# Side-chain preferences at a nanobody interface with an MmcQ/YjbR protein

The starting design is a nanobody (VHH) that lies across the strands, loops and a short helical segment of an MmcQ/YjbR family DNA-binding protein from Armatimonadota.

Target sequence: MTTLDDIRQICAKLPGAVEGEGRFGFSVEVKGKAKGFLWSWLERVEPKKARVVNEGVIAIVVPNLTAKELIKESNPPYWVEDPHYNGYPAIIVRLSHIKPEEIEDLIIEGWRAKASKQLLAQWVEN

Starting nanobody: QWQLVESGGGLVQAGGSLRLSCTASGFPFSIYEMGWYRQTAGNEREWVAFIGFNGYTEYADSVKGRFTISRDNAKNTVYLQMNSLKPEDTAVYYCAAENILSPFDSYYWGQGTPVTVSS

Predicted complex (target, then binder):
């Protein structure tokens, strides 16, 4: 349902958001440092091999572990588990199981968690 | 200018033990997934063990029960405790680091530390 181009269109509206080079992802610059809030998930298909990009699945930063738990408790169809993310405030989202308007809310919250006060002040809600 | 420096390799008799260390600098170690790989001459590197930033571990079947990976974030160091060593564990052991919690590609390799297990 959601494509990488849908994500690009969403992120184009977020003050200071820039697409990364190489692996698909977005960051916001704060005090000269890029802070990532969204990226393609690295999947470990085989234990003997390095992780590989799965372009159908992305990680999105959430404000805190409480926000992560609330999303998980809603039992969303897009939820992906990776034990290496336990205790980190990000969720892993299967794009085929989420609509653009729903992922937009998640992406805005991820950007909000990383953006400076100056960038947050530029945000115009619709 | 990141660094990964392995140490602790050497010659040991079968049934013995070694502890490898890998000390990191120049990147935020505590959020990186750390791993050990090994390589014999003429073969591809093979994965041995991983440890996540949160302590979650995985092991290759060939070393389960004999090897233990651990990390000390205060010392920026990952360890591989190798017990009940066998001649087939002979290899150059490499430390590796990967940031899976970021849009930025960061994958680092150490120079390797040789381990020889004699029968």
């Amino acid at each position: 349902m959601t494509t990488l181009d849908d994500i690009r269109q969403i992120c184009a509206k977020l003050p200071g958001a820039v697409e990364g080079e190489g692996r698909f992802g977005f960051s916001v610059e704060v005090k000269g440092k890029a802070k990532g809030f969204l990226w393609s998930w690295l999947e470990r298909v085989e234990p003997k091999k390095a992780r590989v990009v799965n372009e159908g699945v992305i990680a999105i930063v959430v404000p805190n572990l409480t926000a992560k738990e609330l999303i998980k408790e809603s039992n969303p169809p897009y939820w992906v588990e990776d034990p290496h993310y336990n205790g980190y405030p990000a969720i892993i989202v299967r794009l085929s199981h989420i609509k653009p308007e729903e992922i937009e809310d998640l992406i805005i919250e991820g950007w909000r968690a990383k953006a400076s006060k100056q960038l947050l002040a530029q945000w115009v809600e619709n | 200018q990141w660094q990964l420096v392995e140490s602790g390799g050497g010659l040991v008799q079968a049934g013995g033990s070694l502890r490898l260390s890998c000390t990191a600098s120049g990147f935020p170690f505590s959020i990186y997934e750390m791993g050990w790989y090994r390589q014999t001459a003429g073969n591809e590197r093979e994965w041995v063990a991983f440890i996540g930033f949160n302590g979650y571990t995985e092991y290759a079947d060939s070393v389960k029960g004999r090897f233990t990976i651990s990390r000390d974030n205060a010392k920026n160091t990952v360890y591989l405790q190798m017990n009940s060593l066998k001649p087939e564990d002979t290899a150059v052991y490499y430390c590796a680091a990967e940031n899976i919690l970021s849009p930025f590609d960061s994958y680092y390799w150490g120079q390797g530390t040789p381990v020889t297990v004699s029968s």

All structures, and the effect of every substitution, are computed predictions rather than measurements. Residues are numbered sequentially along each chain, not by an antibody scheme.

The binder's Glu33 and Glu58 form salt bridges to a basic patch made by target Arg44 and Arg51, while its framework meets the target loop from Pro47 to Lys49. CDR2 rests against the target stretch from Pro83 to Tyr88. CDR3 runs from the target's aromatic Trp39, Tyr85 and Tyr88 toward its Arg23, Ser27 and Ala34. Each design is made from the best one so far, called the template, and compared with it.

## The basic patch and its neighbours

F50D + D105P comes out ahead in the prediction and becomes the template. In CDR2, Phe50 lay against target Arg44, whereas Asp50 forms salt bridges with both Arg44 and Arg51. In CDR3, Pro105 gives up the aspartate's salt bridge to target Arg23. Matching the charge of the basic patch is a plausible source of the gain, although the substitutions are not separated.

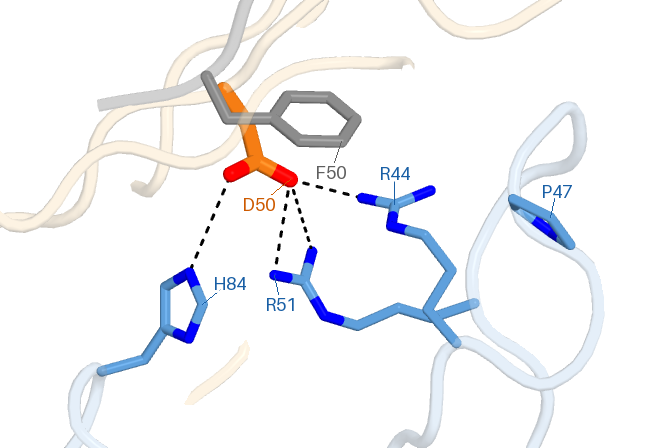
F50D beside target Arg44, Arg51 and His84, with the old side chain in gray, the new one in orange and target residues in blue. Only one of the repeated predictions is pictured each time, with dashes for its possible hydrogen bonds; a bond that most other predictions lack is treated as absent in the text.

The CDR3 pair I100F + L101Y is predicted to be tolerated, with no gain, so the template stays. Phe100 touches more of the target, adding Arg51 and Tyr85, but its backbone hydrogen bonding moves from Trp39 and Tyr85 to Arg23. Tyr101 keeps the leucine's partners and reaches target Trp39 and the His84 backbone. Gains and losses may cancel.

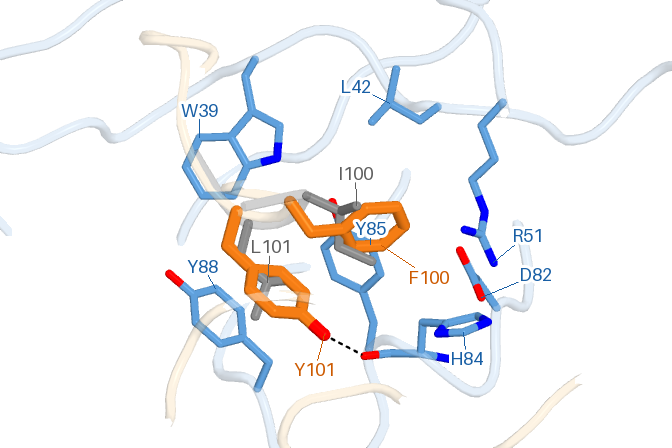
I100F + L101Y among target Trp39, Leu42, Arg51, His84, Tyr85 and Tyr88.

On its own, D50Q comes out behind. Glutamine hydrogen-bonds to target Arg44 and His84 but cannot keep the aspartate's salt bridges, and binder Glu58 also loses its bridge to target Arg51. This suggests that position 50 benefits from negative charge beyond mere polarity.

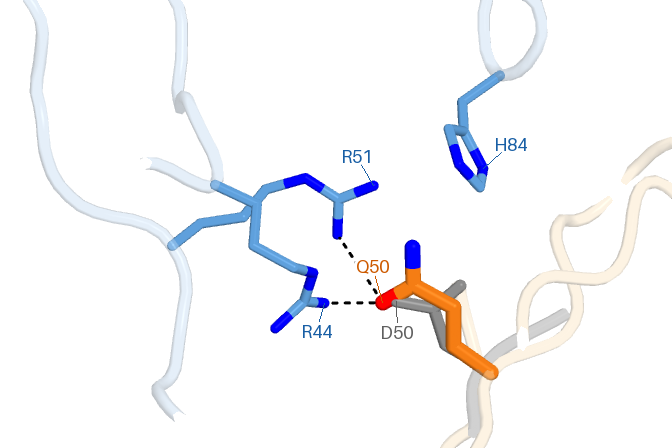
D50Q with target Arg44, Arg51 and His84.

Y56S + E58D, in CDR2, comes out level with the template and is not kept. Ser56 still touches target Pro83 and replaces ring packing on His84 with a backbone hydrogen bond. The shorter Asp58 loses the glutamate's hold on target Arg51 and His84. Binder Glu33 now rests against both, which may compensate.

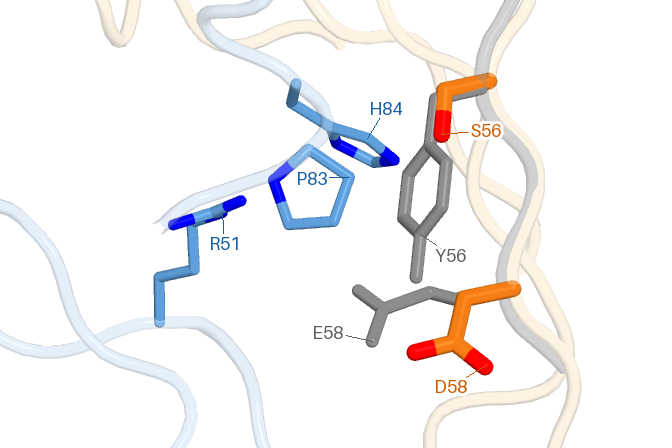
Y56S + E58D near target Arg51, Pro83 and His84.

## The CDR3 loop and its flanks

M34I + S106P is predicted to be advantageous, and both substitutions enter the template. Position 34 in CDR1 makes no lasting target contact as either residue. Ser106 made none either, but Pro106 settles against target Arg23 and Leu42. Proline may both add surface and stiffen CDR3, though an indirect contribution from Ile34 cannot be excluded.

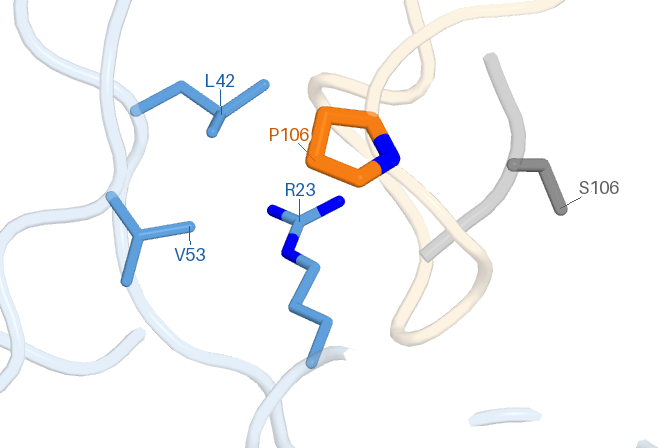
S106P near target Arg23, Leu42 and Val53, with the old binder laid onto the new pose.

With F53Y + Y107N, the design falls far behind. In CDR2, Tyr53 adds hydrogen bonds to the target backbone from Asn86 to Tyr88. At the end of CDR3, however, Tyr107 had touched target Ala50 and hydrogen-bonded to the Arg51 backbone, and Asn107 does neither. Losing this tyrosine is the more evident explanation, but either substitution could contribute.

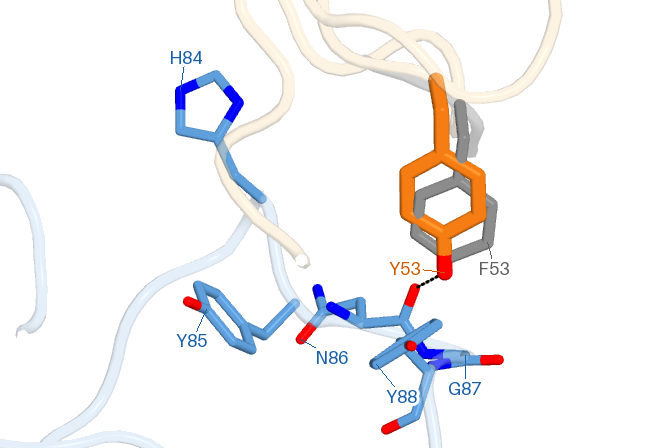
F53Y alongside the target segment from His84 to Tyr88.

S102F + F104D, at the tip of CDR3, is predicted to be severely damaging. Phe102 retains the backbone hydrogen bond to target Arg23 and reaches Gly36. Asp104 loses the phenylalanine's contact with target Ala34 and its backbone bond to Arg23, and only grazes the neighbouring loop. An acid probably suits this spot poorly, with target Glu21 close by.

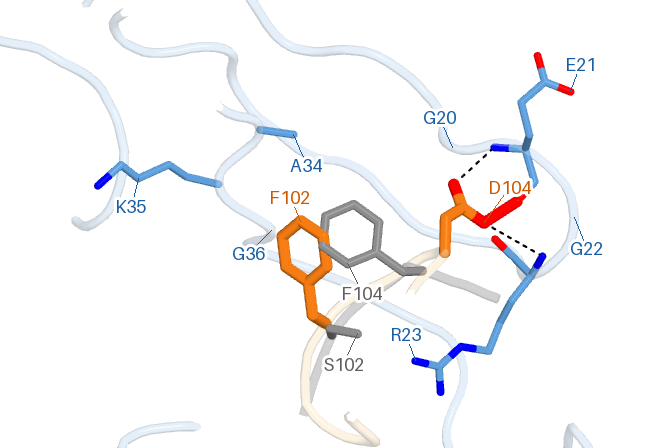
S102F + F104D with target Glu21, Arg23, Ala34 and Gly36.

The double glycine design S102G + P103G comes out behind. Pro103 had fitted against target Gly25, Gly36 and Trp39, and that packing disappears. Gly103 takes over the backbone bond to target Arg23 from position 102, while binder Phe104 leaves target Ala34. The loop probably pays for both lost surface and greater flexibility.

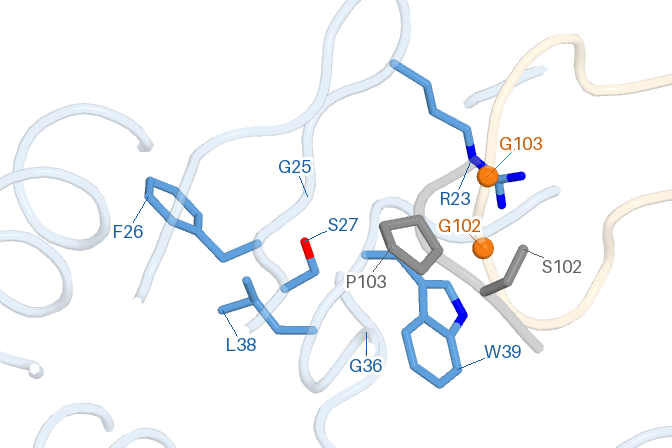
S102G + P103G near target Arg23, Gly25, Gly36 and Trp39.

The prediction places L101M + Y107I far behind the template. Met101 touches target Tyr85 and Tyr88 just as leucine did, whereas Ile107 loses the tyrosine's contacts with target Ala50 and Arg51. A second large setback on replacing Tyr107 suggests that it matters, although neither design changes it alone.

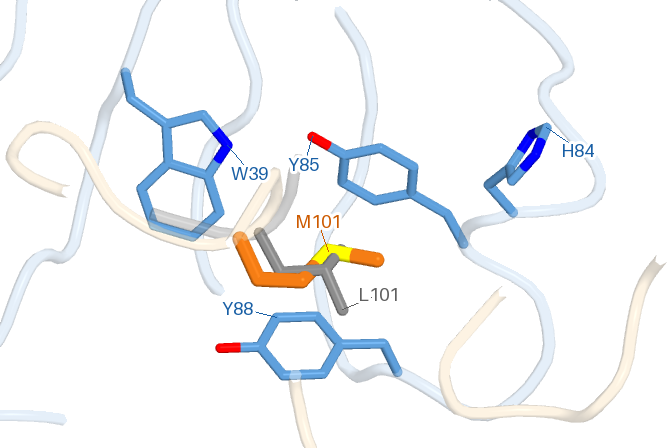
L101M among target Trp39, His84, Tyr85 and Tyr88.

## The aromatic cluster and the CDR2 edge

L101F comes out ahead and is carried into the template. Phe101 keeps the leucine's contacts with target Tyr85 and Tyr88 and extends to Trp39, so a flat, nonpolar ring appears to fill this aromatic cluster better. Elsewhere, binder Ile31 meets target Tyr88 and binder Glu58 pairs with target Arg44, while binder Asp50 loses its bridge to target Arg51.

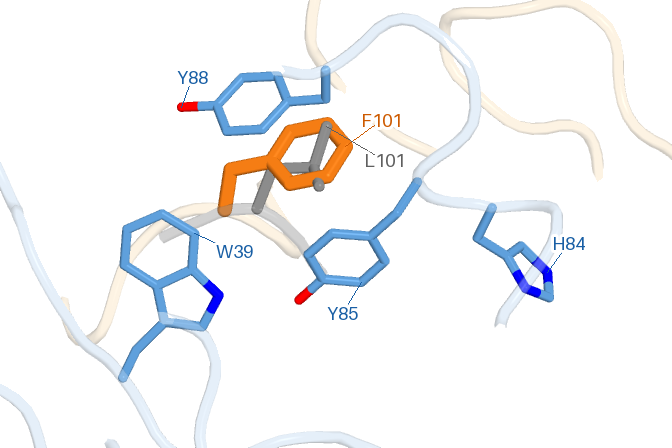
L101F among target Trp39, His84, Tyr85 and Tyr88.

F53I + E58L is predicted to be highly damaging. In the template, Phe53 lies on target Gly87 and Tyr88, and Glu58 bridges to target Arg44. The altered nanobody cannot be placed reliably on the target, so its contacts are unknown. Removing a ring and a charge together may leave CDR2 with too little support.

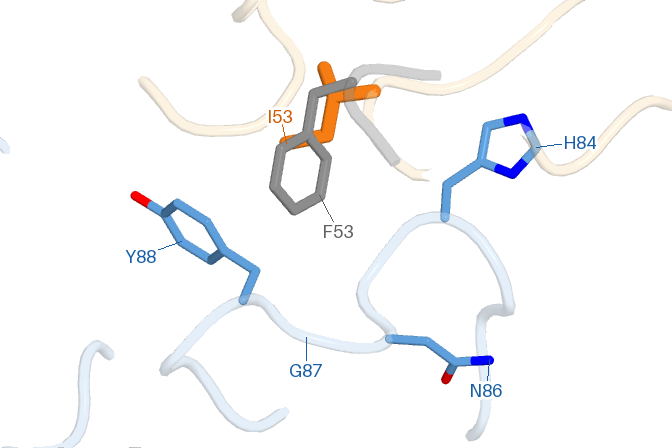
F53I with target His84, Asn86, Gly87 and Tyr88.

I100W leaves the design behind the template. The tryptophan keeps the isoleucine's packing on target Leu42 and Tyr85 and adds Arg51 and His84. Meanwhile, binder Glu33 loses its salt bridge to target Arg51, and binder Ile31 and Phe53 part from target Tyr88 and Gly87, respectively. The bulky ring may gain its contacts at its neighbours' expense.

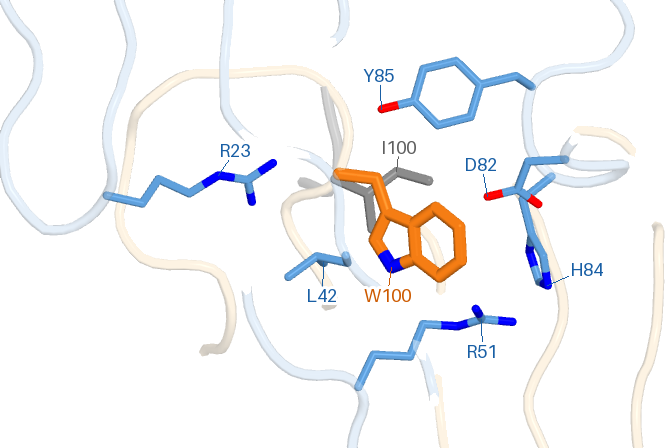
I100W near target Arg23, Leu42, Arg51, His84 and Tyr85.

Made alone, E58D comes out far behind. Aspartate keeps the charge but is one methylene shorter, and it hydrogen-bonds to target His84 instead of bridging to Arg44. The same substitution was tolerated alongside Y56S, when Glu58 paired with target Arg51. Reach therefore seems important here, in a way that depends on the surrounding residues.

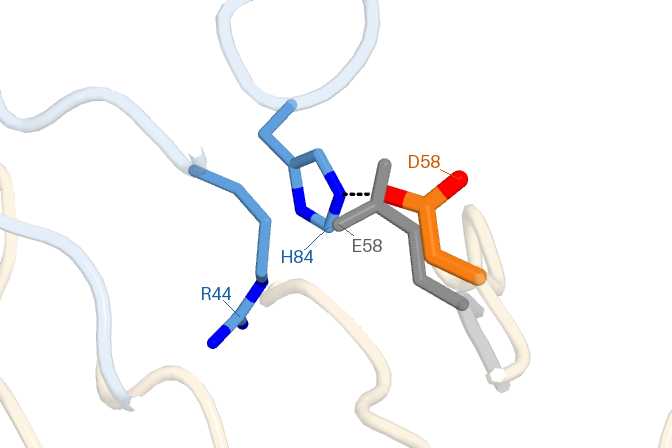
E58D with target Arg44 and His84.

## The CDR3 tip and its surroundings

Y56N + F104E is predicted to be damaging. Asn56 preserves the tyrosine's contacts with target Pro83 and His84. Phe104 had covered target Gly20, Ser27 and Ala34, whereas Glu104 hydrogen-bonds to Ser27 and the Glu21 backbone. These bonds may not repay the lost packing and the cost of drawing a carboxylate out of water.

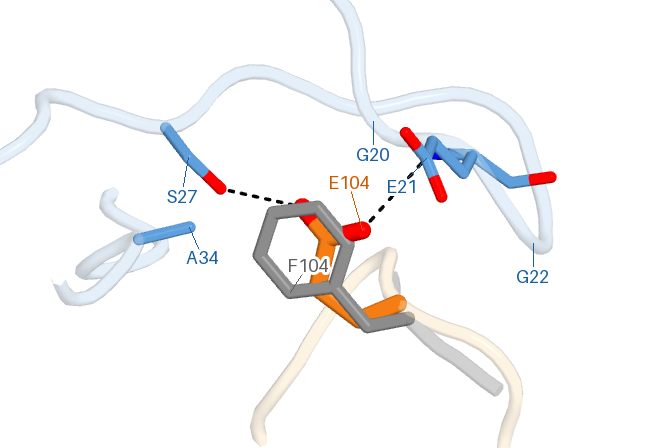
F104E near target Gly20, Glu21, Ser27 and Ala34.

N99E, near the base of CDR3, also comes out behind. Asparagine and glutamate alike only brush target Arg23, so the new charge finds no salt bridge. Binder Ile31 and Phe104 slip from target Tyr88 and Ser27, respectively, but the contacts at position 99 do not explain the result.

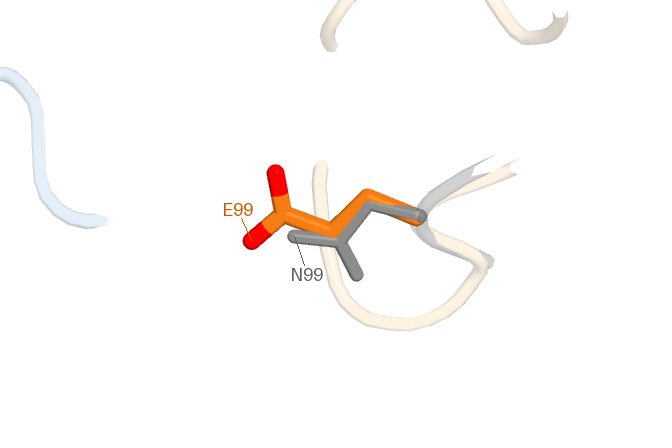
N99E, with no target residue close enough to be drawn.

For F101W + P103L, the predicted damage is large. Trp101 meets the same aromatic partners as phenylalanine. Leu103 loses the proline's backbone bonds to target Gly22 and Arg23 and its contact with Trp39, moving toward Phe26 and Ser27. Binder Phe104 leaves target Ser27 and Ala34. Leucine probably reshapes the loop tip, though crowding by tryptophan is also possible.

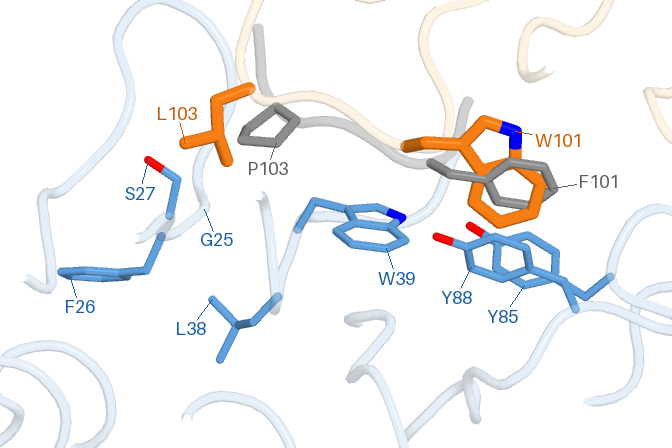
F101W + P103L with target Gly25, Phe26, Ser27, Trp39, Tyr85 and Tyr88.

D50F + F104E comes out far behind in the prediction. Phe50 rests on target Arg44 and His84 but forfeits the salt bridge, while Glu104 brings its negative charge close to target Glu21. The setback exceeds that of Y56N + F104E, which is consistent with an added cost for removing the acid at position 50.

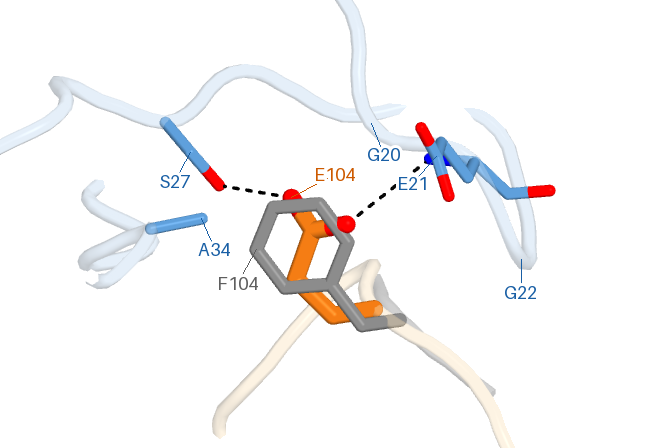
F104E beside target Gly20, Glu21, Gly22, Ser27 and Ala34.

## The interface as a whole

The best design carries M34I + F50D + L101F + D105P + S106P. It comes out far ahead of the starting nanobody, and its interface is predicted with confidence.

Final nanobody: QWQLVESGGGLVQAGGSLRLSCTASGFPFSIYEIGWYRQTAGNEREWVADIGFNGYTEYADSVKGRFTISRDNAKNTVYLQMNSLKPEDTAVYYCAAENIFSPFPPYYWGQGTPVTVSS

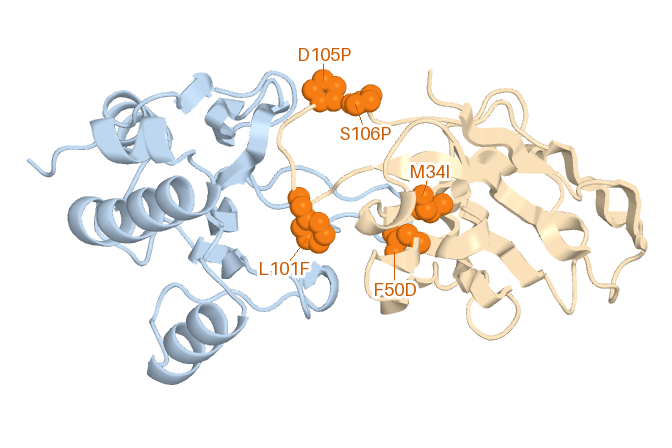
The whole final complex, with the target in pale blue, the binder in pale orange and side chains that differ from the start as orange spheres.

The predictions favor a binder that sets acids against the target's basic patch: Asp50 and the long-reaching Glu58 toward target Arg44, and Glu33 toward target Arg51. Against the target's Trp39, Tyr85 and Tyr88, they favor Phe101, with the moderately sized Ile100 beside it. Single substitutions support the choices at binder positions 50, 58, 100 and 101.

On the less direct evidence of paired substitutions, they also favor a proline-rich CDR3, with Pro103, Pro105 and Pro106 around a nonpolar Phe104, and the retention of binder Phe53 and Tyr107. They disfavor a neutral residue at binder position 50, tryptophan at 100, acids at 99 or 104, and paired glycines at the loop tip. Added bulk or extra hydrogen bonds do not in themselves improve predicted binding, particularly when existing contacts are lost in exchange.